Q: What is the target, and where does the binder sit?

A: The target is limonene-1,2-epoxide hydrolase from Actinomycetota. The binder, a 64-residue miniprotein, lies against two helical stretches and their neighbouring loops and strands. All structures and binding outcomes here are computed, not measured.

Q: The target sequence is: MNAESVVNQFFTAVERINIDEAVTYLADDVSYENMPVQPVRGKDEVRNLMSAFLAASTEVEWRVLRQHYVDNVVFNERLDRFKMNGGWLELPVAGVFEINEAGKISLWRDYFDMGTYMDQLTSLMQGE

The starting binder is: MTLLELLAEYFPDEDPAVLEEAAREAIEYARERGVDLDPDNIGDQLSMAALLLPEVRARRAARQ

Modelled complex:
């Protein structure tokens, strides 16, 4: 299974909001890096973050705009879309993934604008 | 249920002080922009607090 296929299956599980399946693609010692914030390490902590993060979402579409890989490293550009109670949140993301020798994601690094994300969340909180 | 109580359900092993600070920052961010916490937006507040959590943890660790 090539590195790209592992990432694609991970995204499919996330889009199903199936956290139990999604974490099966992560290494036990995965490094999850949401730039510009500090890294999170370990599959159990990533599970907790994903669970909290998706708790309010009823639909998820991580739309891959382009994706390439070299050896065990996958690069993609996405529009991550989340259907929340107040509407859709849409976040542009650039991602870098590393797949280890066991075929698991050992690095999940997303680059995005934090202010954009927080401002969209705030807008969705406004009930009118 | 408060935002802090909800965060504690999702992060049972996290330092309560970290959870409290993350919740406070999420609530203040929205409040500064005219949005108060209510039952209809607590899920969005949870998402924001979870987003802030790793930075809050690192910031507090650096102050020790």
């Amino acid at each position: 299974m090539n590195a790209e296929s592992v990432v694609n299956q991970f995204f499919t599980a996330v889009e199903r909001i199936n956290i139990d399946e999604a974490v099966t693609y992560l290494a036990d010692d995965v490094s999850y890096e949401n730039m510009p914030v500090q890294p999170v390490r370990g599959k159990d902590e990533v599970r907790n973050l994903m669970s909290a993060f998706l708790a309010a979402s009823t639909e998820v579409e991580w739309r891959v705009l382009r994706q390439h890989y070299v050896d065990n490293v996958v690069f993609n550009e996405r529009l991550d879309r989340f259907k929340m109670n107040g509407g859709w949140l849409e976040l542009p993301v650039a991602g870098v993934f590393e797949i280890n020798e066991a075929g698991k994601i050992s690095l999940w690094r997303d680059y995005f604008d934090m202010g954009t994300y927080m401002d969209q969340l705030t807008s969705l909180m406004q009930g009118e | 249920m408060t935002l802090l109580e909800l965060l504690a359900e999702y992060f049972p092993d996290e330092d309560p002080a970290v959870l409290e600070e993350a919740a406070r920052e999420a609530i203040e961010y929205a409040r500064e922009r005219g949005v108060d916490l209510d039952p209809d937006n607590i899920g969005d507040q949870l998402s924001m607090a979870a987003l802030l959590l790793p930075e809050v943890r690192a910031r507090r660790a650096a102050r020790q």

Is the E55D mutant predicted to be the better binder?

A: Yes, it is predicted better. In the binder's third helix, glutamate rests against target V37. Aspartate keeps that contact and adds a hydrogen bond to the backbone of target Q38, probably because the shorter chain positions its carboxylate well. E55D is carried forward as the running best.

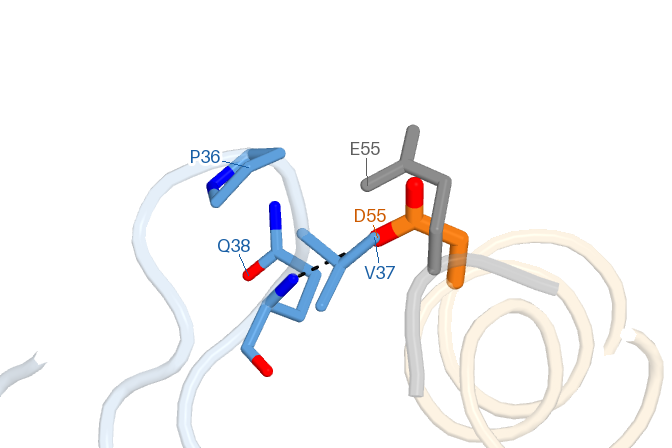
E55D, with the old side chain gray, the new one orange, and target P36, V37 and Q38 blue. The close-ups each come from a single predicted structure, whose polar contacts are dashed; the text counts only contacts that most of the models share.

Q: What is L51I likely to do to binding?

A: Likely diminish it greatly. Binder L51, in the third helix, nestles among target N34, V37, F53, M114 and Y117. The mutant has no reliable placement, so its contacts are unknown. Isoleucine is equally hydrophobic, but branching next to the backbone may suit this pocket poorly.

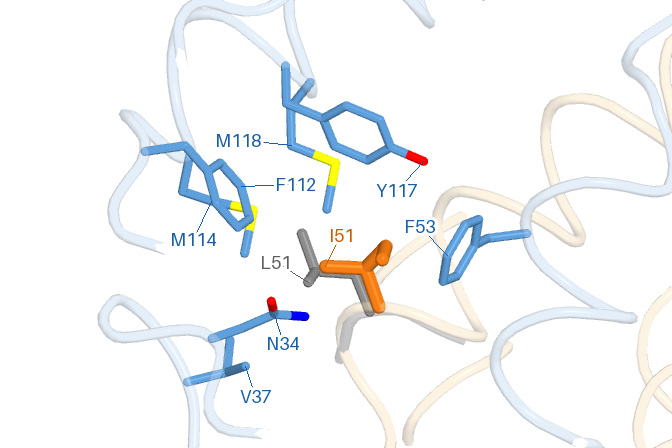
L51I among target N34, V37, F53, M114 and Y117.

Q: What does N41L do to the strength of the complex?

A: Nothing notable is predicted. Binder N41, early in the third helix, touches target M125. Leucine keeps that and reaches target N85, while binder D44 loses target L121, perhaps an even trade. The edit is not kept.

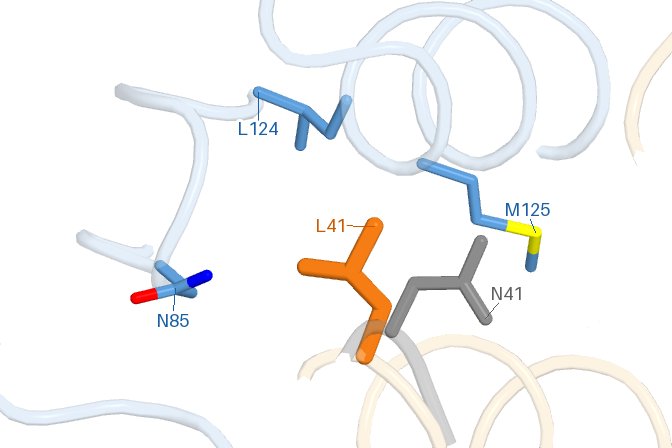
N41L beside target N85, L124 and M125.

Q: Suppose someone swaps in Y10W/S47W. Is that an upgrade?

A: No, a large predicted downgrade. Binder Y10, in the first helix, covers target S51, A52 and A55. Binder S47, in the third, hydrogen-bonds to the backbone of target F53 and touches target L121. The double mutant cannot be placed with confidence. Crowding is plausible, but neither edit can be singled out.

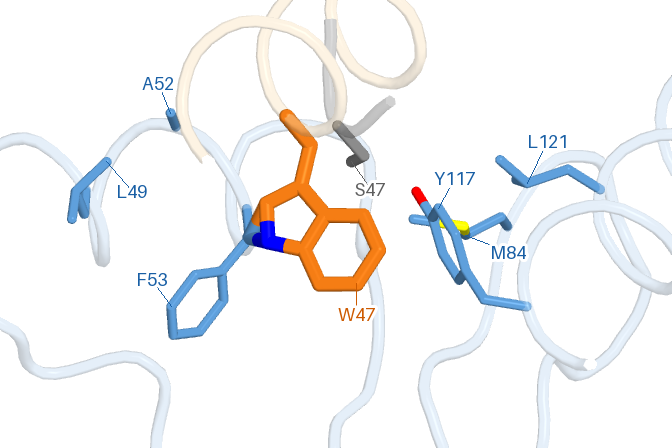
S47W near target F53, M84, Y117 and L121.

Q: Does D40M/D55I improve affinity?

A: No, predicted affinity drops sharply. Binder position 40 only grazes target N85 with either side chain. Isoleucine at 55 touches target V37 and M114 but gives up the hydrogen bond to target Q38. That loss may matter, although the paired edits leave the cause open.

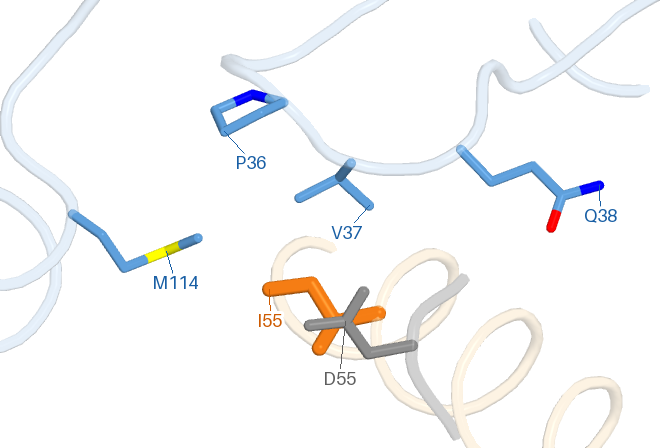
D55I beside target V37, Q38 and M114.

Q: Is A50G predicted to make a better binder?

A: No, a far worse one. The methyl group of binder A50 meets target F53, and with glycine no dependable arrangement emerges. Glycine removes that methyl and tends to loosen helices, so both the contact and the third helix may suffer.

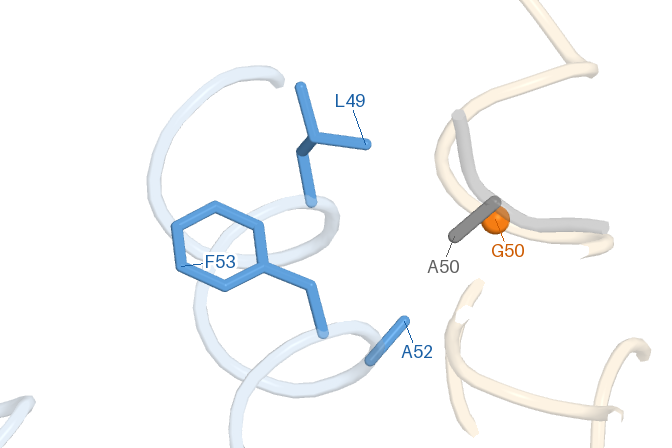
A50G near target L49, A52 and F53.

Q: How is F11L likely to affect binding?

A: It likely diminishes it a great deal. From the loop after the first helix, binder F11 spans target N48, L49 and A52. Leucine retains only the first two, suggesting that covering this patch takes the broad ring.

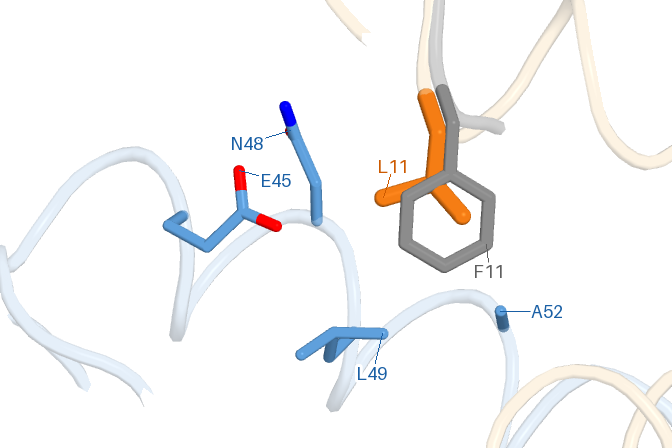
F11L against target N48, L49 and A52.

Q: What does L52F do to the complex?

A: It is predicted to weaken it. Binder L52, in the third helix, leans on target M118, and phenylalanine adds target M114. However, binder Y29 loses its hydrogen bond to target D119, and binder V35 and N41 leave target M125. The ring may push neighbouring parts of the interface apart.

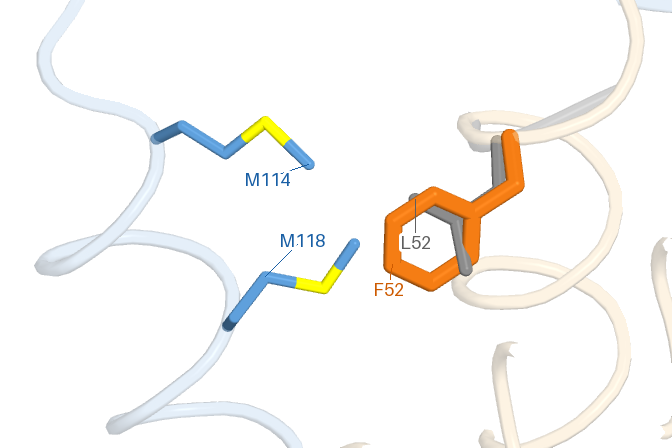
L52F beside target M114 and M118.

Q: Would swapping in M48F be an upgrade?

A: No, a predicted downgrade. Binder M48, midway along the third helix, bridges target M118, L121 and M125, whereas phenylalanine meets only M118. The hydrogen bond from binder Y29 to target D119 also goes. A flexible chain seems to follow this helical surface better than a rigid ring.

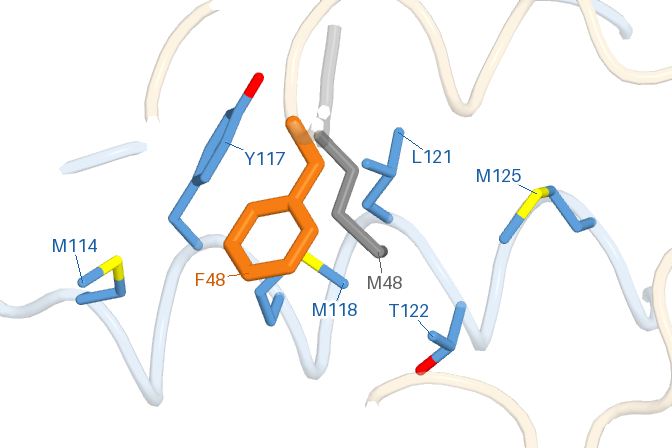
M48F facing target M118, L121 and M125.

Q: Does affinity improve with L46Q?

A: No, computed affinity drops. Both side chains reach target A52 from the third helix, so the contacts do not explain it. Polar glutamine may simply be a poorer partner for a methyl group.

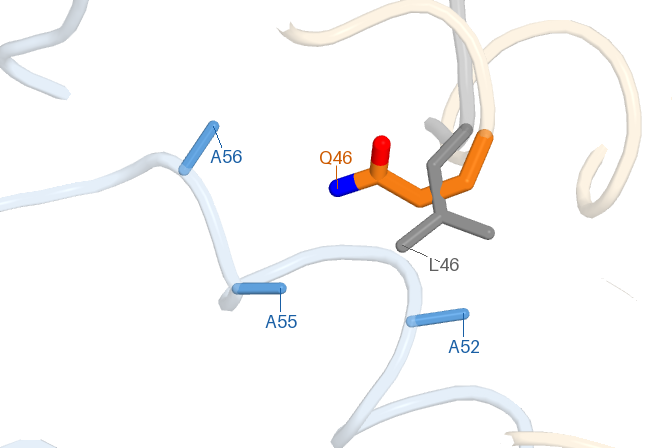
L46Q near target A52, A55 and A56.

Q: Is the Y29V mutant predicted to bind better?

A: No, far worse. Binder Y29, in the second helix, lies on target M118 and hydrogen-bonds to target D119. Valine still touches the methionine but has neither the reach nor the hydroxyl for that bond, which plausibly accounts for the decline.

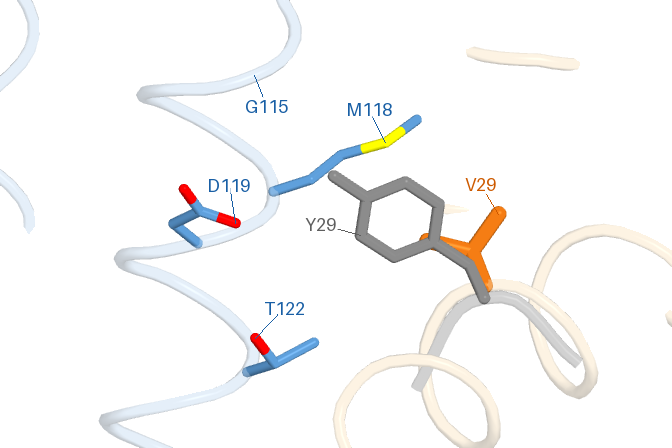
Y29V opposite target M118, D119 and T122.

Q: What is the likely effect of L51V?

A: Binding is likely much diminished. Leucine's place among target N34, V37, F53, M114 and Y117 gives way to a complex too uncertain to interpret. Valine branches next to the backbone, as isoleucine does, again suggesting that shape matters here.

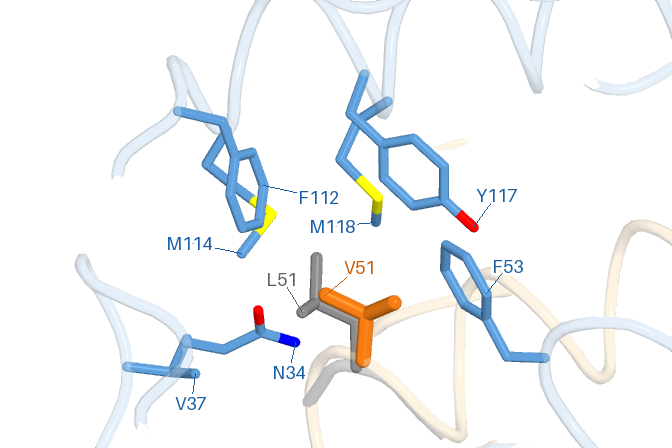
L51V among target N34, V37, F53, M114 and Y117.

Q: What does R33Y do to the strength of the complex?

A: It weakens it greatly in the prediction. Binder R33, in the second helix, forms a salt bridge with target D119. Tyrosine touches target D119 and T122 but has no positive charge, and binder Y29 loses its hydrogen bond too. Depriving that carboxylate of both partners is probably costly.

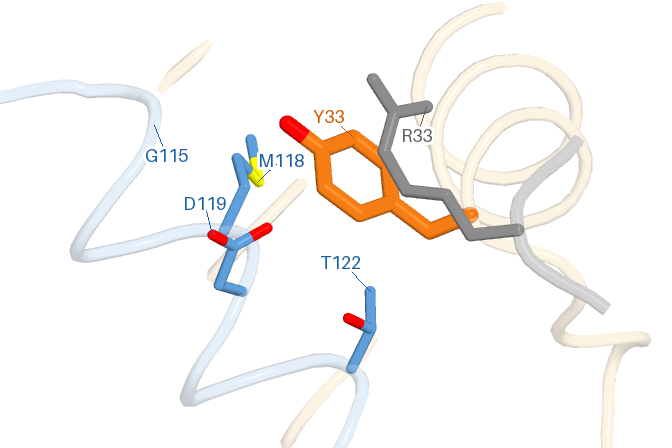
R33Y beside target D119 and T122.

Q: Suppose S47Y goes in. Is that an upgrade?

A: No, a large predicted downgrade. Tyrosine reaches target F53, F82, M84, L89, Y117 and L121 and hydrogen-bonds to Y117. Yet serine's bond to the target F53 backbone disappears, and binder N41, D44 and L51 shed contacts. The added packing apparently fails to repay the disturbance.

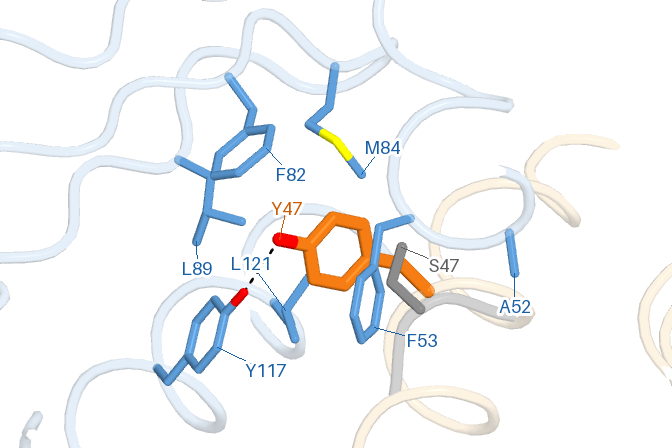
S47Y among target F53, F82, M84, L89, Y117 and L121.

Q: Is L51M predicted to give the better binder?

A: Yes, it is predicted better. Methionine keeps target N34, F53, M114 and Y117 and exchanges target V37 for F112. Its unbranched, flexible chain may thread into this aromatic pocket in a way that leucine, isoleucine and valine cannot. The running best is now L51M/E55D.

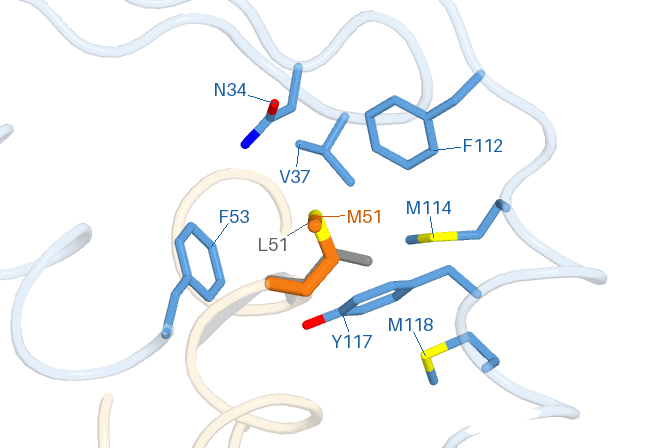
L51M among target N34, F53, F112, M114 and Y117.

Q: What is F11H/N41Q likely to do to binding?

A: Likely diminish it severely. Histidine keeps target N48 and L49 but loses target A52, while glutamine still touches target M125. The resemblance to F11L points toward binder position 11, though this pair does not isolate it.

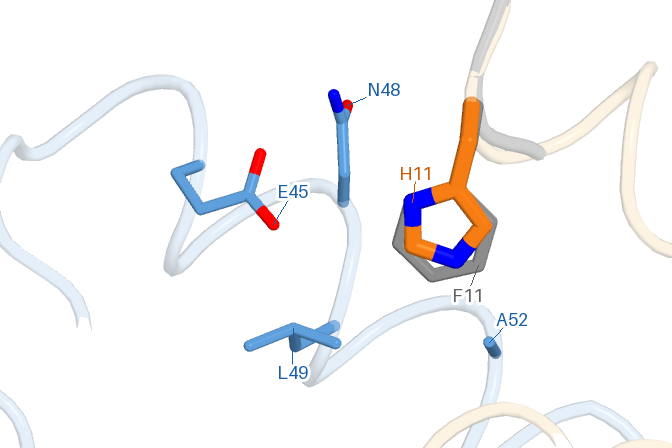
F11H against target N48, L49 and A52.

Q: How does S47F change the strength of the complex?

A: It is expected to weaken it. Phenylalanine reaches the same target residues as tyrosine, with a backbone hydrogen bond involving target Y117. Again the bond to target F53 is lost, as is that between binder Y29 and target D119. Small, polar serine appears to fit better than either ring.

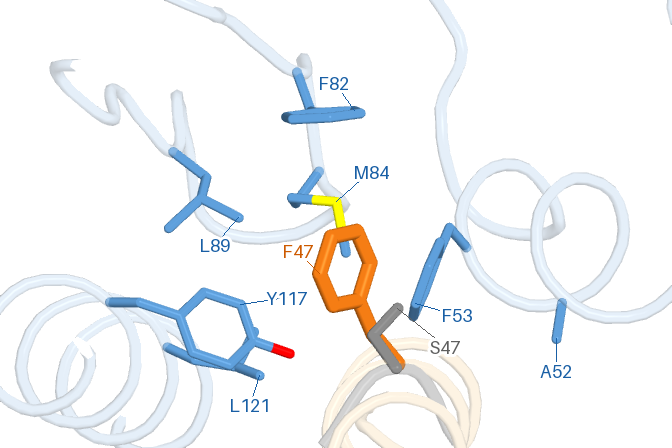
S47F among target F53, F82, M84, L89, Y117 and L121.

Q: Would D44M/Q45L be an upgrade?

A: Yes, a predicted upgrade. Both original residues touch target M125 from the third helix. Leucine keeps that contact, while methionine spreads across target M84, N85, L121, L124 and M125. Binder Y29 and V35 also gain target T122. Nonpolar chains plausibly suit this largely hydrophobic patch, though the credit belongs to the pair. Both join the running best.

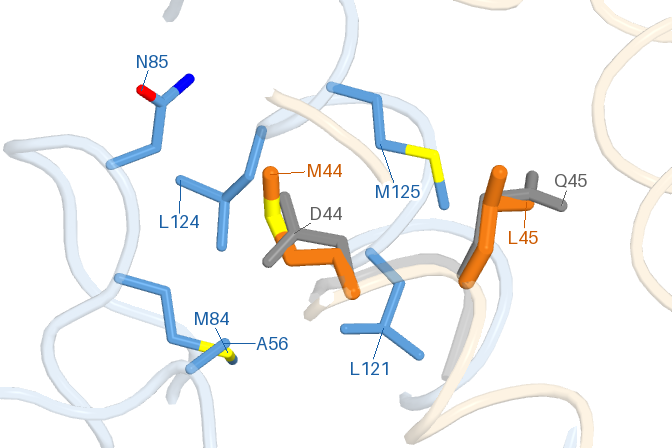
D44M/Q45L beside target M84, N85, L121, L124 and M125.

Q: Does N41I/L52I improve affinity?

A: No, predicted affinity is about steady. Isoleucine at 41 still touches target M125 but loses asparagine's hydrogen bond to its backbone. Isoleucine at 52 leaves target M118 and merely brushes target M114. Binder R33 also loses its salt bridge, so the contacts do not explain the even result. Neither edit is kept.

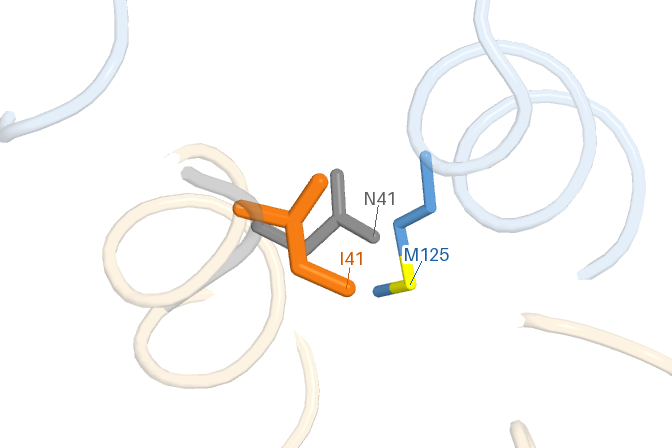
N41I next to target M125.

Q: Which design is best overall?

A: D44M/Q45L/L51M/E55D, which is predicted to bind far better than the start and has a confidently modelled interface. Its sequence is: MTLLELLAEYFPDEDPAVLEEAAREAIEYARERGVDLDPDNIGMLLSMAAMLLPDVRARRAARQ

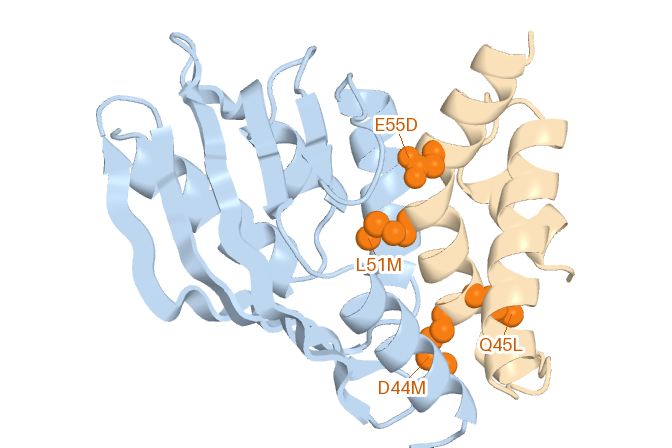
The final complex, with the target pale blue, the binder pale orange, and the D44M/Q45L/L51M/E55D side chains as orange spheres.

Q: What does this target want from a binder?

A: The predictions favor a third helix that presents flexible hydrophobic chains: binder M51 among target F53, F112 and Y117, binder M48 on target M118 and L121, and the binder pair M44 and L45 around target M125. On the target's other helical stretch, they favor binder F11 and L46 against target A52, and binder A50 against target F53.

They also favor well-placed polar groups. Short binder S47 and D55 bond to the target backbone at F53 and Q38, while the hydroxyl of binder Y29 and the charge of binder R33 engage target D119. Binder position 41 appears tolerant.

In the binder, the predictions argue against isoleucine or valine at 51, aromatic rings at 33, 47, 48 or 52, glycine at 50, glutamine at 46, and smaller side chains at 11 or 29. Extra contacts from a bulky residue seem a poor trade when they displace existing hydrogen bonds.